# Substitutions in a minibinder against ketosteroid isomerase

The target, ketosteroid isomerase: MLDEQKRKEIVAEYFRKVNEGDVDAILTHFTEDARIEDPVGREPRVGRAAQREYFHSNIAAEVTVAPGHASVGQDGKQVAVPVAATMTNILDPNRTRTNINAVDVFTINADGLIEDMRVFWGMSDIGV

The starting binder: MTYTPDELRFALRMLMSLDPDNPNVIDIVRRFEALGDRATDEQVADLQREAQQQYAAFLRRVQ

Structure prediction before any mutation:
């Protein structure tokens, strides 16, 4: 079980790598069978191939993230982070910028790898 | 402007998250998944147009 400060640092490093846009570097943070549920309530992505597709698609929409204060769970594994994610609304013909105010919840194993990432957001969290 | 396949994947992920019970959206996603890495630029452009139409329809319904 990693201490609280180490878990927070792992998550901060993950967000830095997301903003650098290097999918291989991002994936070093995840176990091969890690689960990504984004948004929570939609079909989760499981495994390396799905992880790679997820992050490549985010990069294509120019997703960048501004994490807030990370808070730890008392279970020794989880970290919750409010995140302002900025992206191109590529469904809009004008490709306007948009923002989603999300919360990311990570489950980190004893080796410091993310085995689960859940991203909470809905329509009321877009554009605010 | 014509999407890349990765852009289309992101667009469909967003549209499916916003309008998940729409059979037209489900059909677009299924057709894209069936094409996979073999999708031509023209096939991507056709799916893009359909997705953008469904997004515009979605916005009209929630406004």
């Amino acid at each position: 079980m990693l201490d609280e400060q180490k878990r927070k640092e792992i998550v901060a490093e993950y967000f830095r790598k997301v903003n650098e846009g290097d999918v291989d570097a991002i994936l070093t943070h995840f176990t091969e069978d890690a689960r990504i549920e984004d948004p929570v309530g939609r079909e989760p992505r499981v495994g390396r191939a799905a992880q790679r597709e997820y992050f490549h698609s985010n990069i294509a929409a120019e997703v960048t993230v501004a994490p807030g204060h990370a808070s730890v769970g008392q279970d020794g594994k989880q970290v919750a982070v409010p995140v302002a994610a900025t992206m191109t609304n590529i469904l809009d013909p004008n490709r306007t910028r948009t923002n989603i105010n999300a919360v990311d919840v990570f489950t980190i194993n004893a080796d410091g790898l993310i085995e689960d990432m859940r991203v909470f957001w809905g329509m009321s969290d877009i554009g605010v | 402007m014509t999407y890349t396949p990765d852009e289309l994947r992101f667009a469909l992920r967003m549209l499916m998250s916003l309008d998940p019970d729409n059979p037209n959206v489900i059909d677009i996603v299924r057709r894209f998944e069936a094409l996979g890495d073999r999708a031509t630029d023209e096939q991507v452009a056709d799916l893009q147009r359909e997705a953008q139409q469904q997004y515009a329809a979605f916005l009209r319904r929630v406004q």

None of these binders was made or tested, and every structure and binding effect described is a prediction.

Trial 1. The first substitution was leucine in place of Phe10, in the binder's helix 1, and predicted binding worsened sharply. In the starting design, which served as the reference, the phenyl ring lay against target Ser57, Asn58, Ala61, Val63, Met87 and Ile90. The variant could not be placed reliably on the target, suggesting that hydrophobicity alone was no substitute for the broad, flat ring.

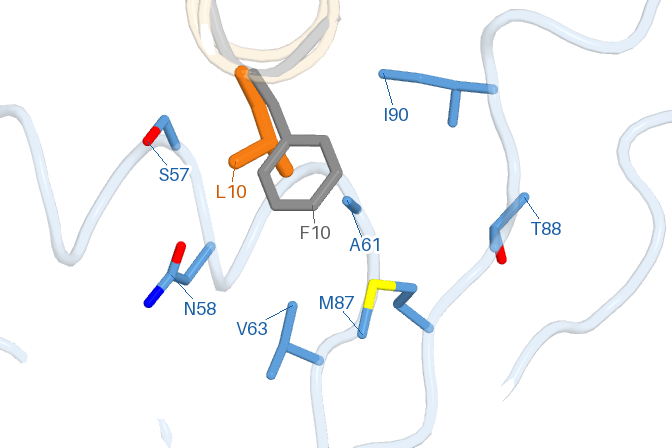
Leucine (orange) in place of Phe10 (gray), overlaid on the reference pose, with target residues including Ser57, Val63 and Met87 in blue. These views use one predicted model apiece and draw its polar contacts as dashes; a bond that most other predictions lack is treated as absent in the text.

Trial 2. When methionine was introduced in place of Phe10, the modelled complex was much weaker. The flexible chain reached only target Ser57 and Ala60, and the binder shifted. Its Arg13 gained a salt bridge to target Glu53, apparently poor compensation for the ring's packing.

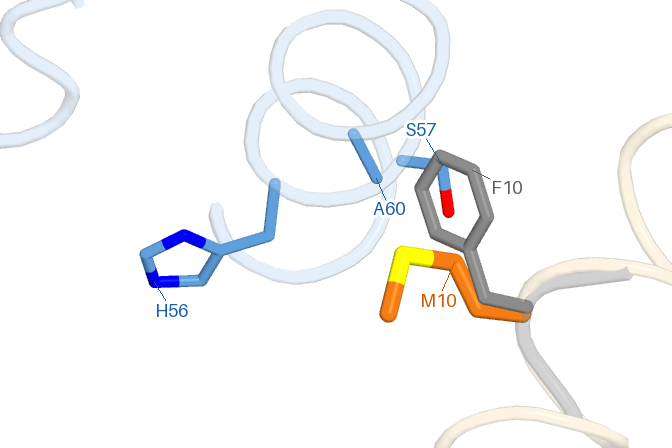
Methionine in place of Phe10 near target His56, Ser57 and Ala60, with the old binder overlaid on the new pose.

Trial 3. The binder with glutamine in place of Met1 was predicted to outbind the reference. In the N-terminal loop, methionine had rested on target Arg95, which glutamine only grazed. The benefit may have arisen elsewhere, as binder Arg9 formed a salt bridge with target Glu53 and binder Met14 reached target Ile100. This variant became the reference.

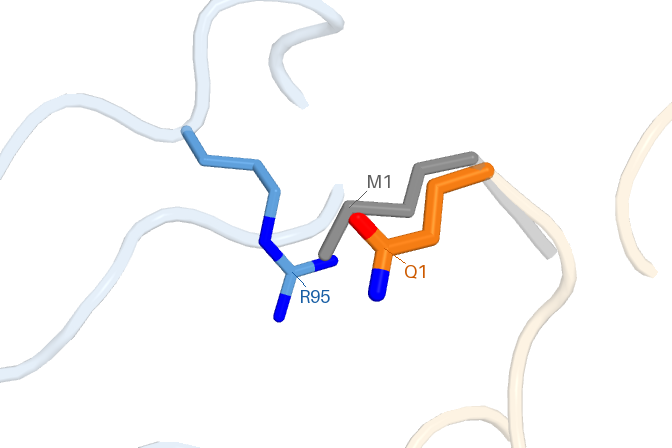
Glutamine in place of Met1, with target Arg95.

Trial 4. Bearing lysine in place of Ser17 and phenylalanine in place of Tyr55, the binder was expected to stick far less well than the reference. Ser17, in helix 1, had sat against target Pro39 and Trp121, while Tyr55, in helix 3, had hydrogen-bonded to target Asn89 and leaned on Leu91. No dependable pose emerged. Either a long, charged chain beside nonpolar rings or the missing tyrosine hydroxyl could have been responsible.

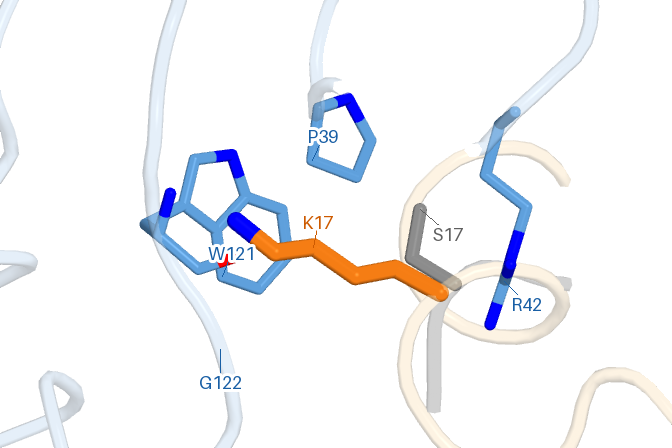
Lysine in place of Ser17, overlaid on the reference pose near target Pro39, Arg42 and Trp121.

Trial 5. Between the reference and a variant with threonine in place of Asp6 and tyrosine in place of Phe10, the better predicted binder was by far the reference. Threonine, early in helix 1, largely gave up the aspartate's contact with target His56. Tyrosine kept target Ser57, Ala61 and Ile90 but lost Asn58, Val63 and Met87. Its hydroxyl may have fitted poorly there, although the two effects could not be separated.

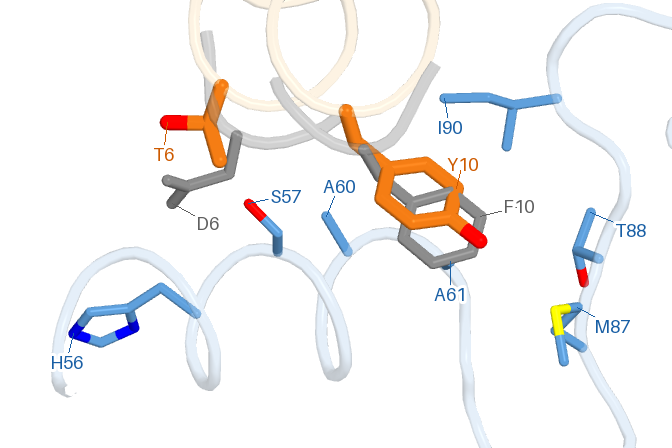
Threonine in place of Asp6 and tyrosine in place of Phe10, with target His56, Ser57, Ala61 and Ile90.

Trial 6. The sequence containing asparagine in place of Phe10 was computed to bind much more loosely. The amide hydrogen-bonded to the backbone of target Ser57 but fell short of Asn58, Val63 and Met87. A polar bond seemingly could not repay the lost nonpolar packing.

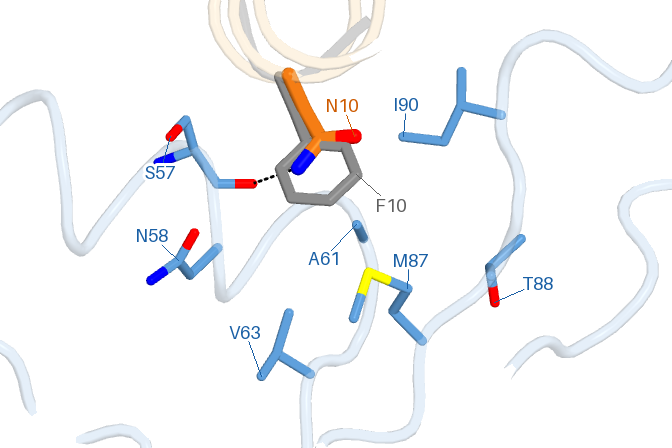
Asparagine in place of Phe10, with target Ser57, Ala61, Val63 and Met87.

Trial 7. Next came glycine in place of Ala11 and lysine in place of Arg13, and predicted binding worsened. Glycine, which tends to destabilize helices, surrendered most of the alanine's contact with target Ile90 and Leu91. Lysine preserved the hydrogen bond to target Asn58, but neither the one to Ser57 nor the packing against Arg45 and Tyr54. Both helix 1 substitutions may have contributed.

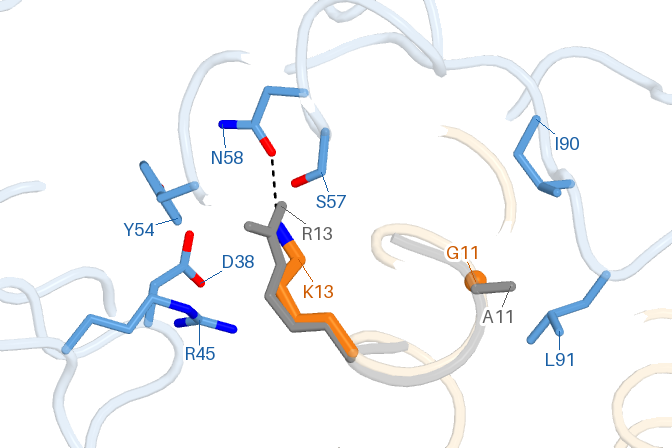
Glycine in place of Ala11 and lysine in place of Arg13, with target Tyr54, Asn58, Ile90 and Leu91.

Trial 8. With glutamine in place of Arg9 and methionine in place of Ala11, the modelled complex was much weaker. Glutamine stayed against target Glu53 and Ser57, but the salt bridge to Glu53 became a hydrogen bond. Methionine met target Ile90 and Leu91, as alanine had. Neighbouring helix 1 contacts with target His56 and Ile100 disappeared, so the lost charge or added bulk may have unsettled the helix.

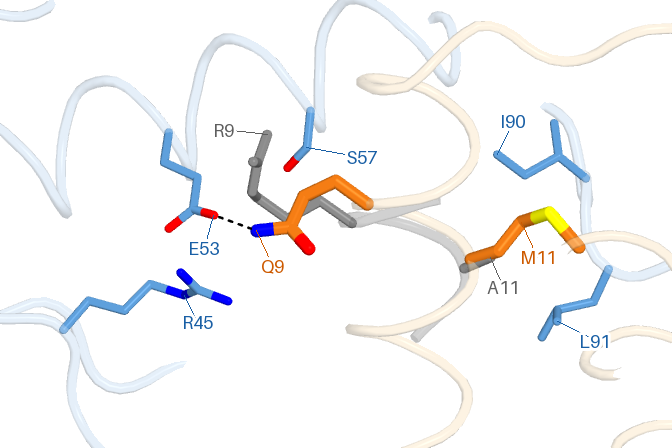
Glutamine in place of Arg9 and methionine in place of Ala11, with target Glu53, Ser57, Ile90 and Leu91.

Trial 9. The binder with methionine in place of Ala51 underperformed the reference in predicted binding. This helix 3 position now pressed against target Leu91, which alanine had only brushed. However, the hydrogen bonds from binder Tyr55 to target Asn89 and from binder Arg13 to target Ser57 were lost, perhaps outweighing the new hydrophobic contact.

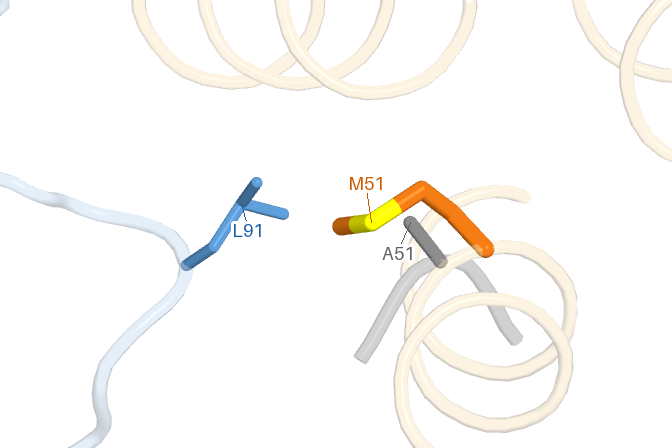
Methionine in place of Ala51, with target Leu91.

Trial 10. The binder bearing alanine in place of Ser17 was expected to stick better than the reference. Both residues nestled against target Pro39 and Trp121, and a methyl group plausibly suited those nonpolar rings better than a hydroxyl. Although binder Arg13 lost its hydrogen bond to target Ser57, this variant became the reference.

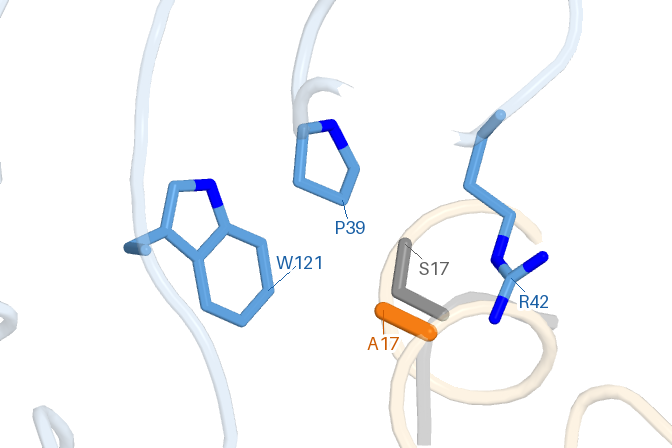
Alanine in place of Ser17, with target Pro39, Arg42 and Trp121.

Trial 11. Of the reference and a variant with isoleucine in place of Glu7, the reference was much the better predicted binder. From helix 1, isoleucine retained contact with target Ile90 and added Ala60, but could not replace the glutamate's salt bridge to target Arg95. The bridge from binder Arg9 to target Glu53 also went. Charge pairing appeared to matter more here than extra packing.

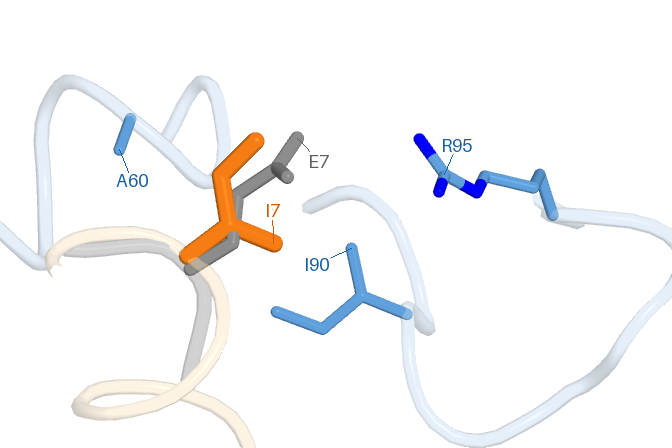
Isoleucine in place of Glu7, with target Ala60, Ile90 and Arg95.

Trial 12. The sequence containing serines in place of Met14 and Leu15 was computed to bind more loosely. Met14 had lain against target Ile100 and Trp121, whereas Leu15 had only skimmed target Leu91. Neither small, polar serine made a firm contact, the binder moved, and its Glu7 lost the salt bridge to target Arg95. Helix 1 probably needed hydrophobic bulk here to stay seated.

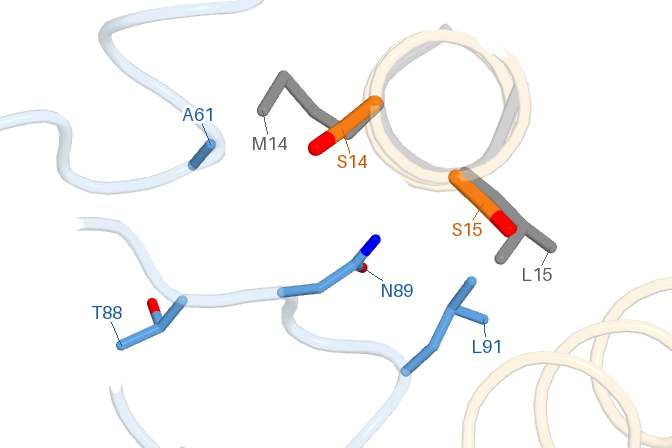
Serines in place of Met14 and Leu15 near target Ala61, Asn89 and Leu91, with the old binder overlaid on the new pose.

Trial 13. The substitution here was arginine in place of Ala17, and predicted binding worsened greatly. Arginine still met target Pro39 and Trp121 and added a hydrogen bond to the backbone of Asp38, but binder Phe58 came off target Met123. Together with the lysine and alanine variants, this suggested a site suited to something small and uncharged.

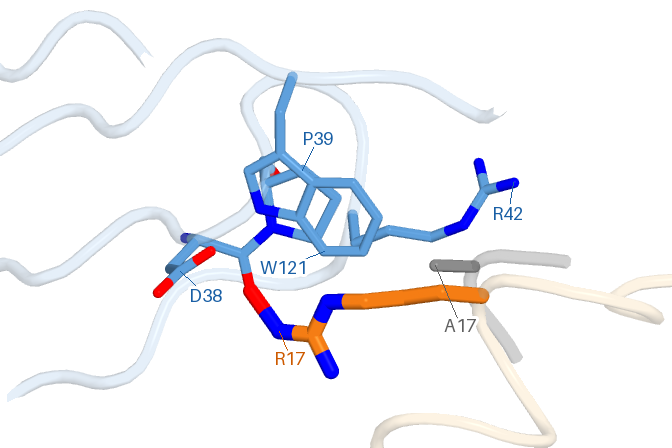
Arginine in place of Ala17, with target Asp38, Pro39 and Trp121.

Trial 14. When isoleucine was put in place of Phe10, the modelled complex was far weaker. Of the ring's target partners, only Ser57 and Ile90 remained, and binder Asp6, Arg9 and Met14 also lost contacts. The short, branched side chain presumably could not span the same surface.

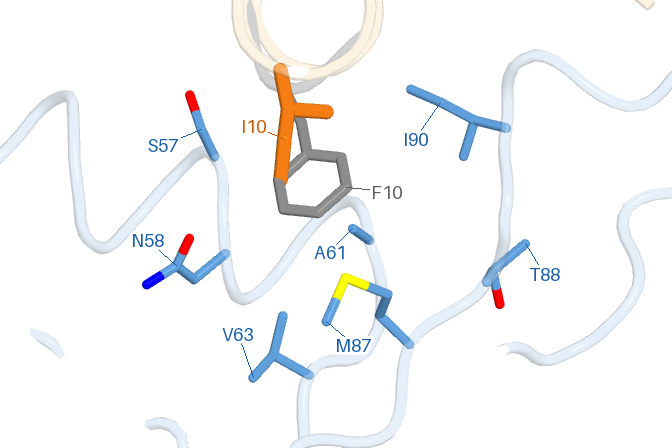
Isoleucine in place of Phe10, with target Ser57, Val63, Met87 and Ile90.

Trial 15. The binder with tryptophan in place of Met16 roughly matched the reference in predicted binding. Methionine, in helix 1, had scarcely reached target Arg42, whereas tryptophan lay against it and bonded to it through the backbone. Binder Pro20 lost its own contact with that arginine, so the changes may have cancelled. The substitution was not kept.

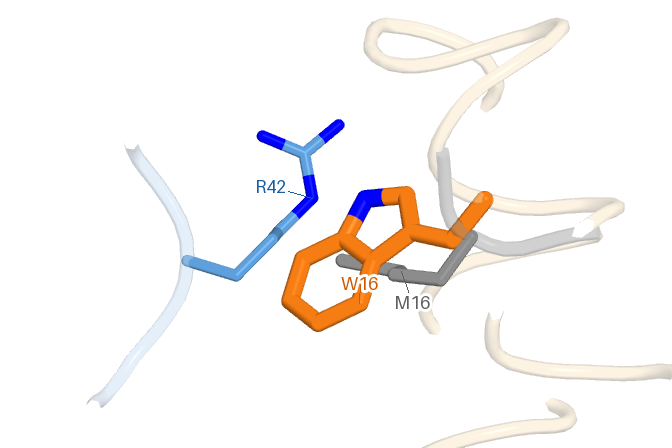
Tryptophan in place of Met16, with target Arg42.

Trial 16. Bearing isoleucine in place of Arg13, the binder was expected to stick far worse than the reference. Arginine had rested on target Tyr54 and hydrogen-bonded to Asn58, while isoleucine merely grazed target Asp38, Pro39 and Arg45. Binder Ala17 and Pro20 lost packing too. The arginine's reach and hydrogen-bonding tip probably both mattered.

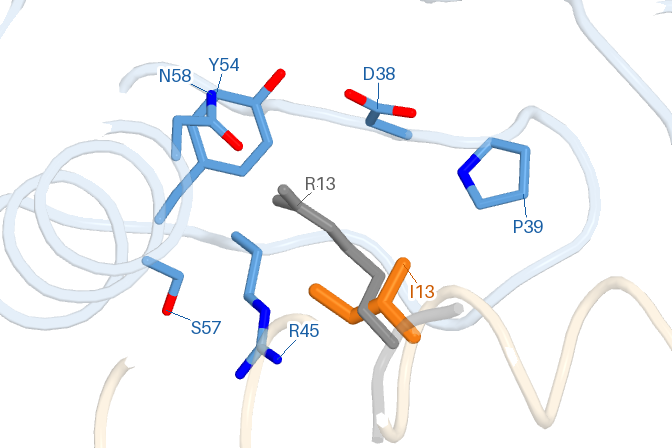
Isoleucine in place of Arg13, with target Asp38, Arg45, Tyr54 and Asn58.

Trial 17. Between the reference and a variant with threonine in place of Val29 and methionine in place of Gln48, the better predicted binder was the variant. Position 29, in helix 2, made no lasting target contact before or after. Nor had Gln48, in helix 3, but methionine reached the hydrophobic target Ile90, while binder Tyr3 lost its backbone-directed hydrogen bond to that residue and Phe10 its packing. Binder Leu18 also gained target Ile126. Methionine seemed the likelier contributor, though it was never tried alone, and both substitutions entered the reference.

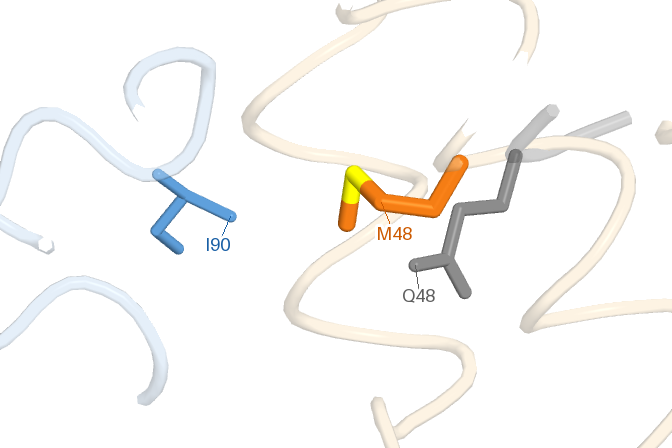
Methionine in place of Gln48, with target Ile90.

Trial 18. The sequence containing lysine in place of Arg9 and glutamine in place of Phe10 was computed to bind more loosely. Arginine had lain along target Glu53 and Ser57, but lysine, despite its like charge, hardly reached Glu53. Glutamine held target Ser57 and Ala61 while losing Asn58, Val63 and Met87. This echoed the other replacements of the ring, although either substitution could have been costly.

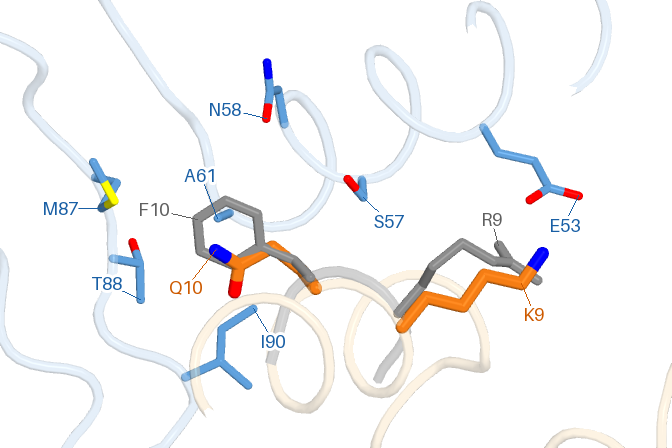
Lysine in place of Arg9 and glutamine in place of Phe10, with target Glu53, Ser57, Ala61 and Met87.

Trial 19. This trial restored methionine in place of Gln1, and predicted binding held about level. Glutamine had brushed target Pro93 and Arg95, and methionine brushed only Pro93. These faint contacts did not explain why glutamine's earlier advantage had faded. The reference kept Gln1.

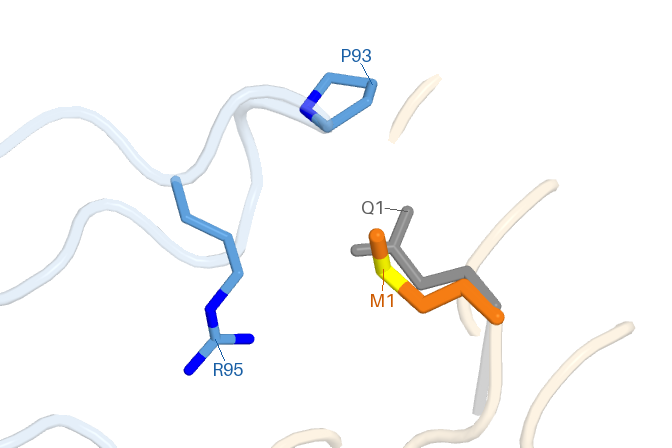
Methionine in place of Gln1, with target Pro93 and Arg95.

The best design came from trial 17 and was predicted to bind far better than the start. It carried glutamine in place of Met1, alanine in place of Ser17, threonine in place of Val29 and methionine in place of Gln48, and its interface was modelled with confidence.

Its sequence: QTYTPDELRFALRMLMALDPDNPNVIDITRRFEALGDRATDEQVADLMREAQQQYAAFLRRVQ

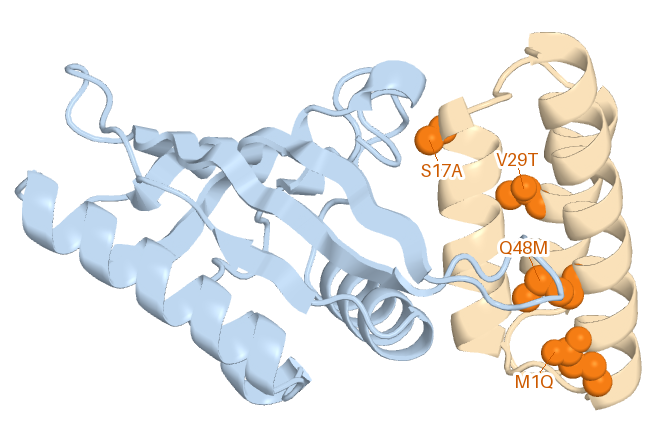
The final complex, with the target in pale blue, the binder in pale orange and side chains differing from the start as orange spheres.

Against this target, the predictions favored an interface carried by the binder's helix 1. Position 10 called for phenylalanine, the only residue tried there that engaged target Asn58, Val63 and Met87. Around it, they favored glutamate at 7 to pair with target Arg95, arginine at 13 to reach target Tyr54 and Asn58, and a small, nonpolar alanine at 17 against target Pro39 and Trp121. Paired substitutions gave less direct support for binder Arg9 beside target Glu53, binder Ala11 beside target Leu91, binder Met14 on target Trp121 and, from helix 3, binder Met48 on target Ile90. The predictions disfavored replacing the phenyl ring, trading the charges at 7 or 13 for hydrophobic branches, putting long, basic residues at 17, and adding bulk at 51 at the expense of existing hydrogen bonds.